Side-chain requirements of a minibinder against HypA

An exposed β-strand offers a binder backbone hydrogen bonds that demand close alignment, whereas aromatic loops offer nonpolar surface that demands side chains of matching shape. The site on hydrogenase maturation factor HypA from a Nitrospinota bacterium presented both problems to a 73-residue minibinder. All structures and effects on binding were computed by a structure prediction model, and none was measured.

Target sequence: MHELAVAQSMMAVVMENAAANNAKKITRIELVVGKLAGVVPDALRFCFETLKEETIAKDAALIIHEVAATAHCATCNLEREVGLYDYFCPTCEGPVFPKGGDELNVKDIEIE

Starting binder sequence: GRIVRVSTTIEIDDEFPRLIREALRLAVADPELTRDEARELREAIERGPYLDEDEAIALLRRLIARLRARLAQ

Predicted complex (target, then binder):
């Protein structure tokens, strides 16, 4: 499952950083997910809830910051938000190339 | 509690998103892109994940090859 692999990689990053900072408990994980990253936030959260058990993140909140992408259609001089698998101008139906929205990273953690 | 800046990217090696971005890059740059080619691209991108991703990947690869060949001339 795609989101499980993402959640596992996230947890590895988080645990490494917690250990480097002598954390006894992780209370918060802040994640940035672009809308074009191909990751469903609800599915990722479900996987996280399973993986956090029996770890120092057992009681941690997962905060997911979603980031939009935009695109410009030069033919129609149109700017718009683009979504997953939605890369075509609504007016001329021509393809557009997205800016941003491919983020997938752990921003911060809060520890005790 | 103490906040620790992590700023670390989670790496995913997914072929389909990579092919989509490459196809879009080539299509946007091609002044000879046809309506049929644009429709083919749209169908592969929008319908592939719900019906048959492997078929969508094959279509994207063929379209990418065609566009690369045309732009190289």
């Amino acid at each position: 499952m795609h989101e499980l692999a993402v959640a596992q990689s996230m947890m590895a990053v988080v645990m490494e950083n917690a250990a480097a900072n002598n954390a006894k408990k992780i209370t918060r994980i802040e994640l940035v997910v672009g809308k074009l990253a191909g990751v469903v936030p609800d599915a990722l959260r479900f996987c996280f809830e399973t993986l956090k058990e029996e770890t120092i993140a057992k009681d941690a909140a997962l905060i997911i910051h979603e980031v939009a992408a935009t695109a410009h259609c030069a033919t129609c001089n149109l700017e718009r938000e683009v979504g997953l698998y939605d890369y075509f101008c609504p007016t001329c139906e021509g393809p557009v190339f997205p800016k941003g929205g491919d983020e997938l990273n752990v921003k911060d953690i809060e520890i005790e | 509690g103490r906040i620790v800046r992590v700023s670390t990217t989670i790496e995913i090696d997914d072929e389909f998103p990579r092919l989509i971005r490459e196809a879009l890059r080539l299509a946007v740059a091609d002044p000879e892109l046809t309506r049929d080619e644009a429709r083919e691209l749209r169908e592969a991108i929008e319908r592939g994940p719900y019906l048959d991703e492997d078929e969508a990947i094959a279509l994207l690869r063929r379209l990418i090859a065609r566009l690369r060949a045309r732009l190289a001339q």

The binder's N-terminal segment paired with the target strand spanning L104 to I111, while two binder helices covered target Y85, Y87, F88 and P95 to F97. Each mutant was built from and compared with the reference, the best design up to that point. Residues below belong to the binder unless assigned to the target.

F16N+R21T+R42K+E46R altered both helices, where R21 lay against target F97, R42 against target F88, and F16 and E46 grazed target Y85. The mutant was predicted to bind less tightly than the reference. None of the new residues held a steady contact, suggesting lost cover of the aromatic rings, though no single mutation could be blamed.

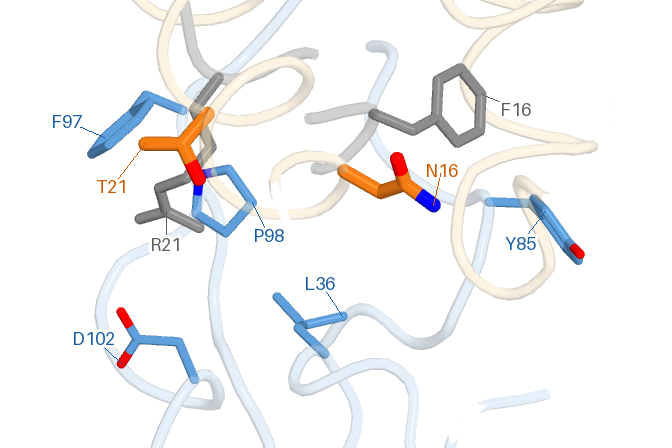
R21T and F16N near target Y85, F97 and D102, with old side chains in gray, new ones in orange and target residues in blue. Each close-up shows one of several predicted models, with close polar atoms joined by dashes; a bond that most other predictions lack is treated as absent in the text.

R21W alone replaced the arginine resting on target F97. In the model, it weakened the interface. Tryptophan reached target L36, F97, P98 and D102, but I12 lost target L104 and I45 lost target Y85. The rigid ring may have gained local contact at the expense of fit elsewhere.

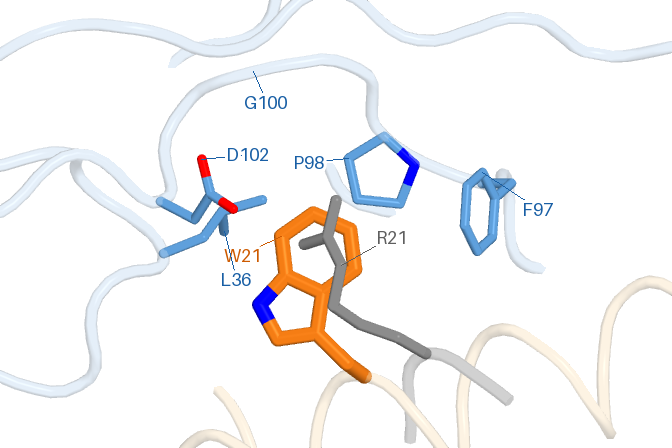
R21W with target L36, F97, P98 and D102.

L24V shortened a first-helix residue lying against target Y87. The mutant was expected to roughly equal the reference in binding, and was not kept. Valine touched target Y87 and F97, so a smaller hydrophobic group apparently sufficed.

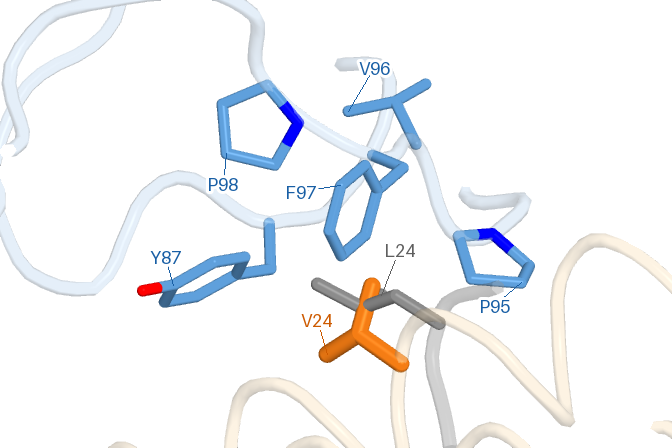
L24V with target Y87 and F97.

R2V removed an arginine that hydrogen-bonded to target N21 and both packed and paired with target I111. This mutant was predicted to bind more tightly and became the reference. Only the backbone bond to target I111 remained. The contacts did not explain the gain, although valine's preference for β-strands may have contributed.

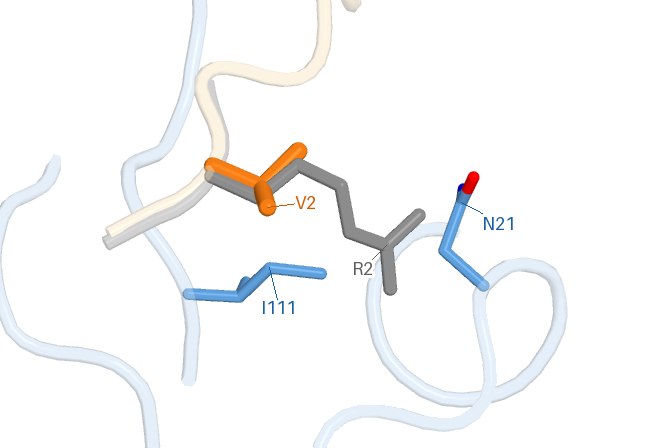
R2V with target N21 and I111.

T9R lengthened a loop residue that only brushed target L104 and N105. The modelled interface weakened. Arginine hydrogen-bonded to the backbone of target D102 and packed on target L104, while I12 lost target H2 and L104. The new bond perhaps did not repay the disturbance to the loop.

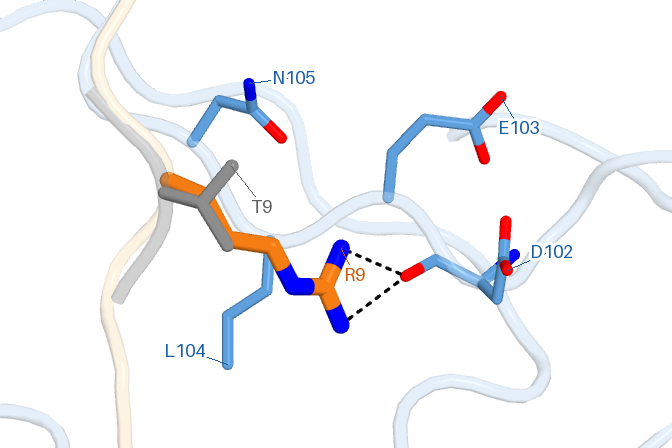
T9R with target D102, L104 and N105.

V6I+L24T+L33K+R42K changed V6, which lay along the target strand and against target N17, and residues touching target Y87, P95 and F88, respectively. The mutant was expected to fall short of the reference. I6 kept valine's contacts, T24 touched target Y87 and F97, and K42 added a salt bridge to target E93. However, K33 left target P95, and I45 and P49 each lost a target tyrosine, so reduced nonpolar packing plausibly outweighed the new charge pair.

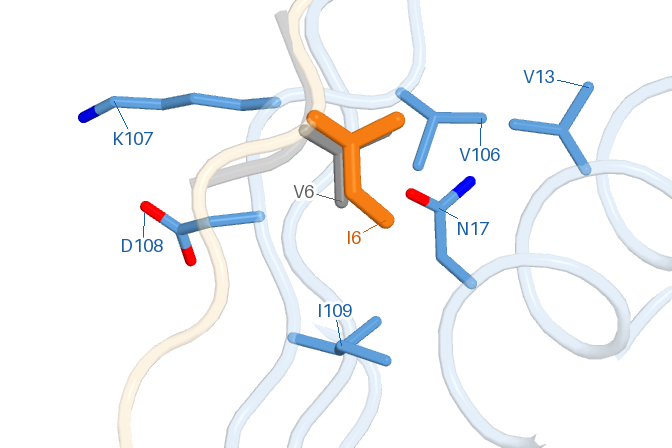
V6I with target N17 and V106 to I109.

V6L+T9L+D14S+R25N combined changes at strand-paired V6, at T9 and D14, which grazed the target, and at R25, which rested on target F97. Predicted binding was far weaker than that of the reference. The model could not place the binder with confidence, leaving the cause unresolved.

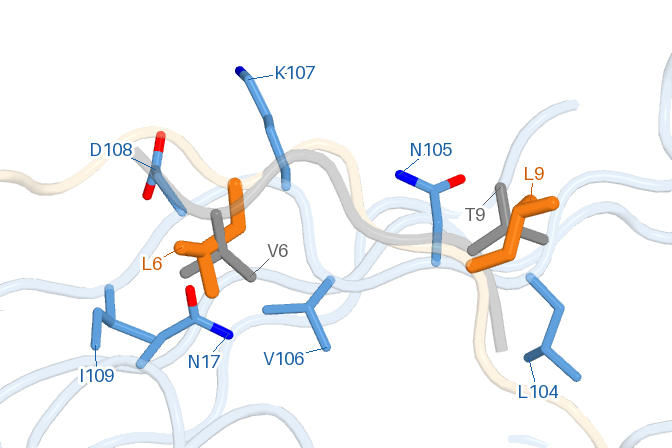
V6L and T9L with target N17 and L104 to I109.

In I3T+T9P+E37D+P49L, the old I3 touched target D108, P49 touched target Y85, and T9 and E37 made little or no contact. The model indicated a weaker interface. T3 and L49 kept those partners, but I12 again lost target H2 and L104. Proline may have reshaped the loop, although its effect was not isolated.

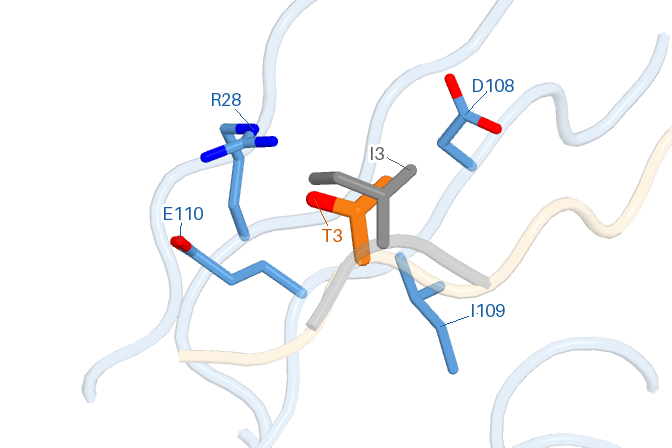
I3T with target R28, D108 and E110.

G1A+L24K+I45Y+P49E changed the lightly engaged N-terminus and three residues covering target Y85, Y87 and F88. The mutant was expected to fall far short of the reference. K24 hydrogen-bonded to the backbone of target L84, but Y45 only skimmed target Y85, E49 lost contact, and I20, R21 and A27 lost packing partners. Charge and bulk probably suited this nonpolar surface poorly.

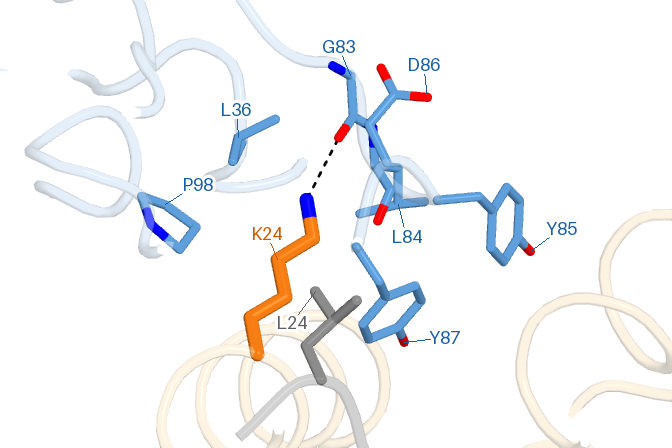
L24K with target L84, Y87 and P98.

R5K+I10V+R21L+L41A altered R5, which brushed the target strand, and I10, which packed on target M10, L104 and V106. It also replaced R21, by now salt-bridged to target D102 as well as touching target F97, and L41, which lay on target F88. Predicted binding was about unchanged, and the reference stayed. V10 retained target M10 and a backbone bond to target L104, L21 covered target F97 and P98, and A41 scarcely reached target F88. The salt bridge thus appeared dispensable in this combination.

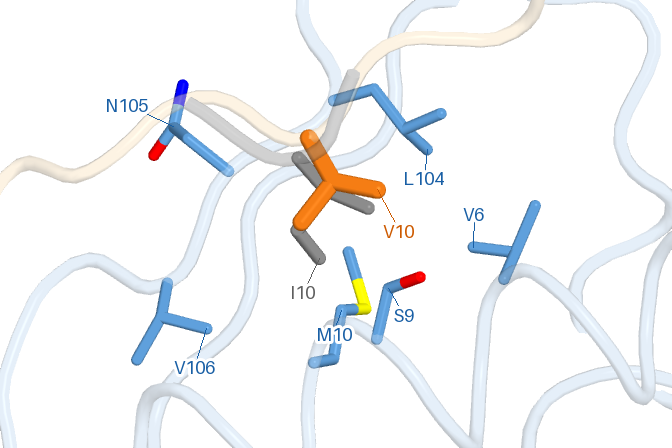
I10V with target S9, M10, L104 and V106.

V4L+D14N+R42Y+E46W replaced V4, which sat against target N21, I109 and I111, R42 on target F88, and two marginal contacts. The modelled interface weakened greatly. L4 kept its partners, but the binder shifted, with Y42 reaching target Y87, V96 and P98 and W46 reaching target K35, L36 and L84. I20 and R21 lost their aromatic partners, suggesting that the large rings displaced the helices.

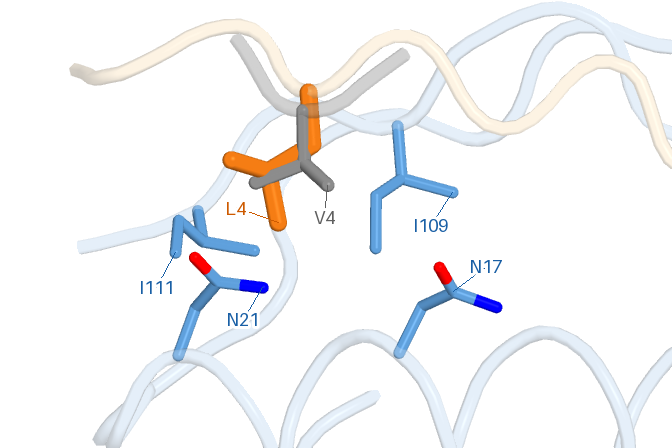
V4L with target N21, I109 and I111.

V2N+I3E+V4I+A27Q changed three strand residues running along target D108 to I111, plus A27 on target P95. The mutant was expected to bind far less well than the reference. E3 formed a salt bridge with target R28 but lay close to acidic target E30 and D108. Q27 moved to target P98 as the pose shifted. Either charge repulsion or crowding at position 27 could have been responsible.

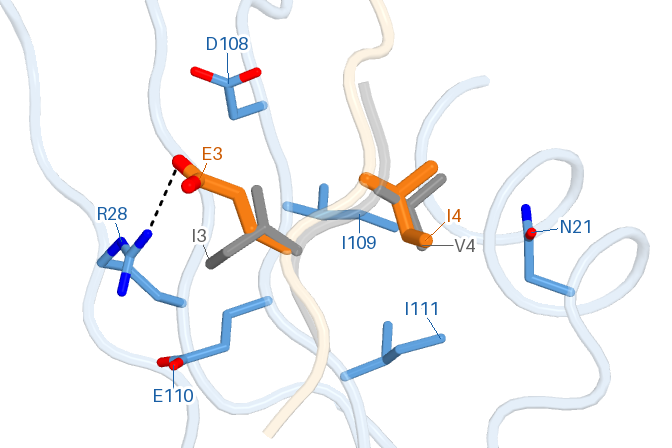
V4I and I3E with target N21, R28, D108, I109 and I111.

V2L+R21V+L33K+P49S altered residues contacting, in order, target I111, F97 with D102, P95 and Y85. Binding was predicted to be less tight. L2 added packing on target I111 and S49 stayed on target Y85, but V21 lost target D102 and K33 again left target P95. Both mutants carrying L33K thus lost that contact, which hinted at a preference for leucine.

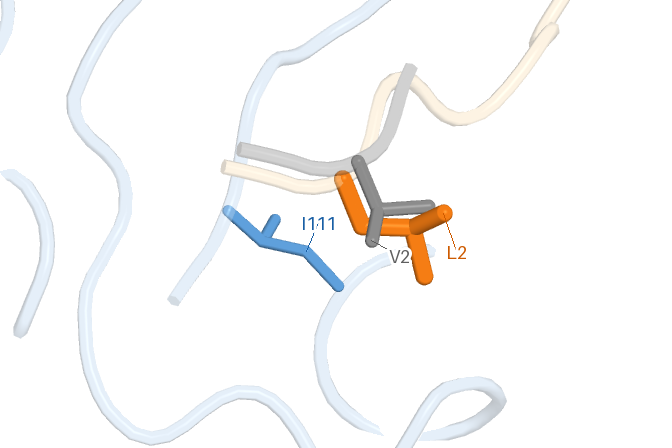
V2L with target I111.

I3T+T8P+P17L+P49A changed I3 on target D108, T8, which touched target V13 and paired with target V106, the noncontacting P17, and P49 on target Y85. In the model the interface strengthened, and all four mutations were carried forward. T3 hydrogen-bonded to target R28, A49 retained target Y85, and L17 lightly touched the loops around it, although backbone pairing with target V106 was lost. F16 now packed on target Y85, so better enclosure of that ring may have helped. I3T had also appeared in a weaker mutant and could not be credited alone.

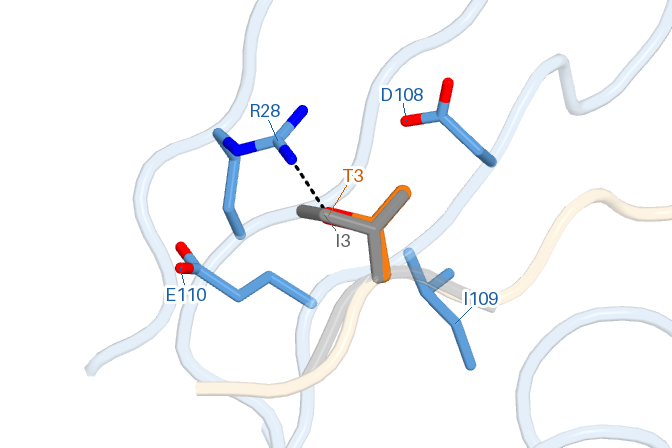
I3T with target R28, D108 and E110.

R5N+S7E+E11G+E53R replaced R5, which grazed target N17, K107 and D108, and three residues without steady contacts. The mutant was expected to surpass the reference and took its place. N5, E7 and G11 made little or no contact, whereas R53, in the third helix, hydrogen-bonded to target Y85, and L17 settled against the same ring. These additions offered the likeliest explanation.

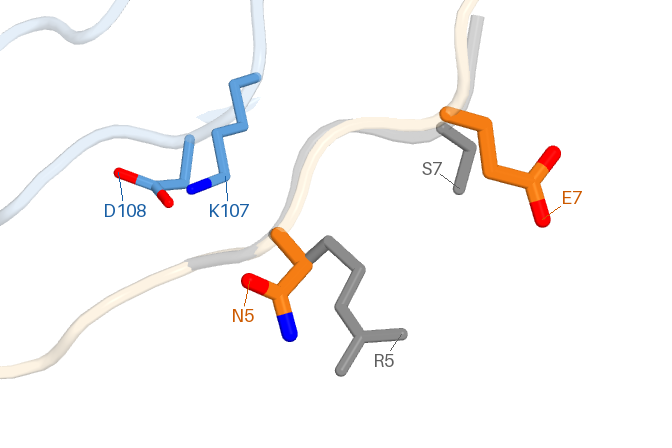
R5N and S7E with target K107 and D108.

F16V removed the phenyl ring lying against target Y85. Predicted binding was far weaker. Valine made no steady contact, as asparagine had made none earlier, implying that this position needed the reach and broad surface of the ring.

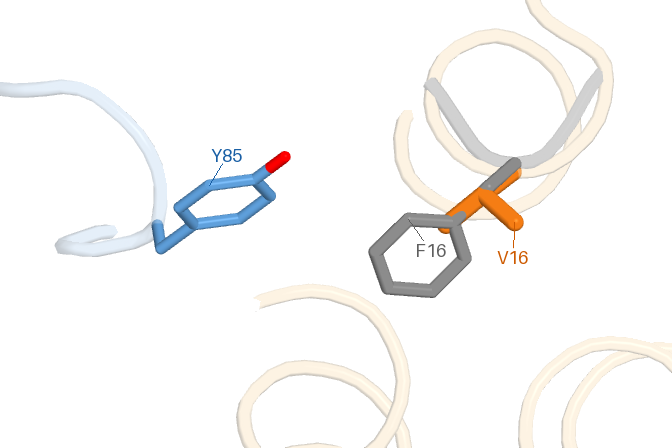
F16V with target Y85.

R53M replaced the arginine hydrogen-bonded to target Y85. The modelled interface weakened. Methionine, long but unable to donate that bond, held no steady contact. This single mutation supported a role for R53 in the earlier gain.

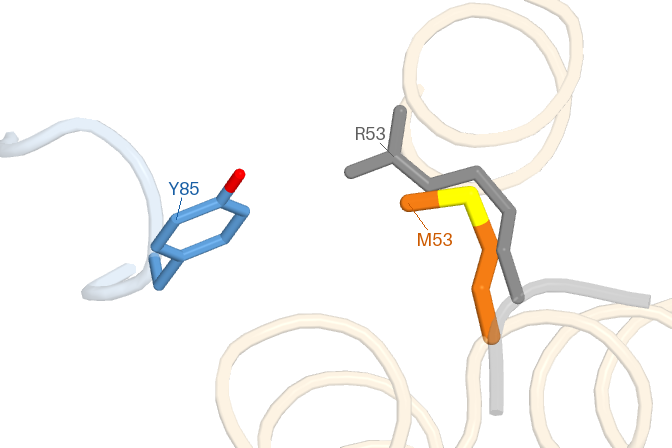
R53M with target Y85.

I10E+R25A+A27E+I45L changed I10, which packed on target S9, M10, V13 and L104, and residues covering target F97, P95, and Y85 with F88, respectively. The mutant was expected to fall far short of the reference, and no reliable pose emerged. Placing two carboxylates at largely nonpolar contacts was a plausible but unisolated cause.

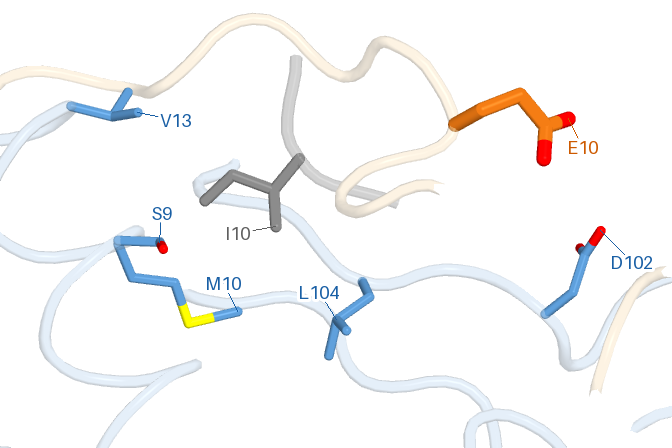
I10E, with the mutant laid onto the earlier design's pose, near target S9, M10, V13 and L104.

The best design overall was R2V+I3T+R5N+S7E+T8P+E11G+P17L+P49A+E53R, with a confidently modelled interface and far better predicted binding than the start.

Final binder sequence: GVTVNVEPTIGIDDEFLRLIREALRLAVADPELTRDEARELREAIERGAYLDRDEAIALLRRLIARLRARLAQ

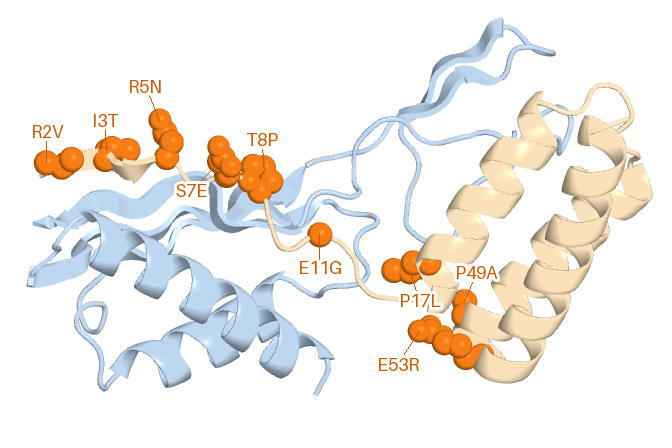
The final complex, with the target in pale blue, the binder in pale orange and side chains that differ from the start as orange spheres.

Overall, the predictions favored valines at binder positions 2, 4 and 6, pairing through the backbone with target I111, I109 and K107, and a branched hydrophobic residue at 10 against target M10. Around target Y85 they favored an aromatic ring at 16 and a hydrogen-bonding arginine at 53, both supported by single mutations, together with L17, I20, I45 and A49. Leucine or valine suited position 24 on target Y87, arginine or leucine suited 21 on target F97, and nonpolar A27, V28 and L33 covered target P95. The predictions disfavored tryptophan at 21 and arginine at 9. Less certainly, since these came in groups, they disfavored large rings at 42, 45 and 46, glutamate at 3, and new charges at the nonpolar contacts made by 10, 24, 27, 33 and 49.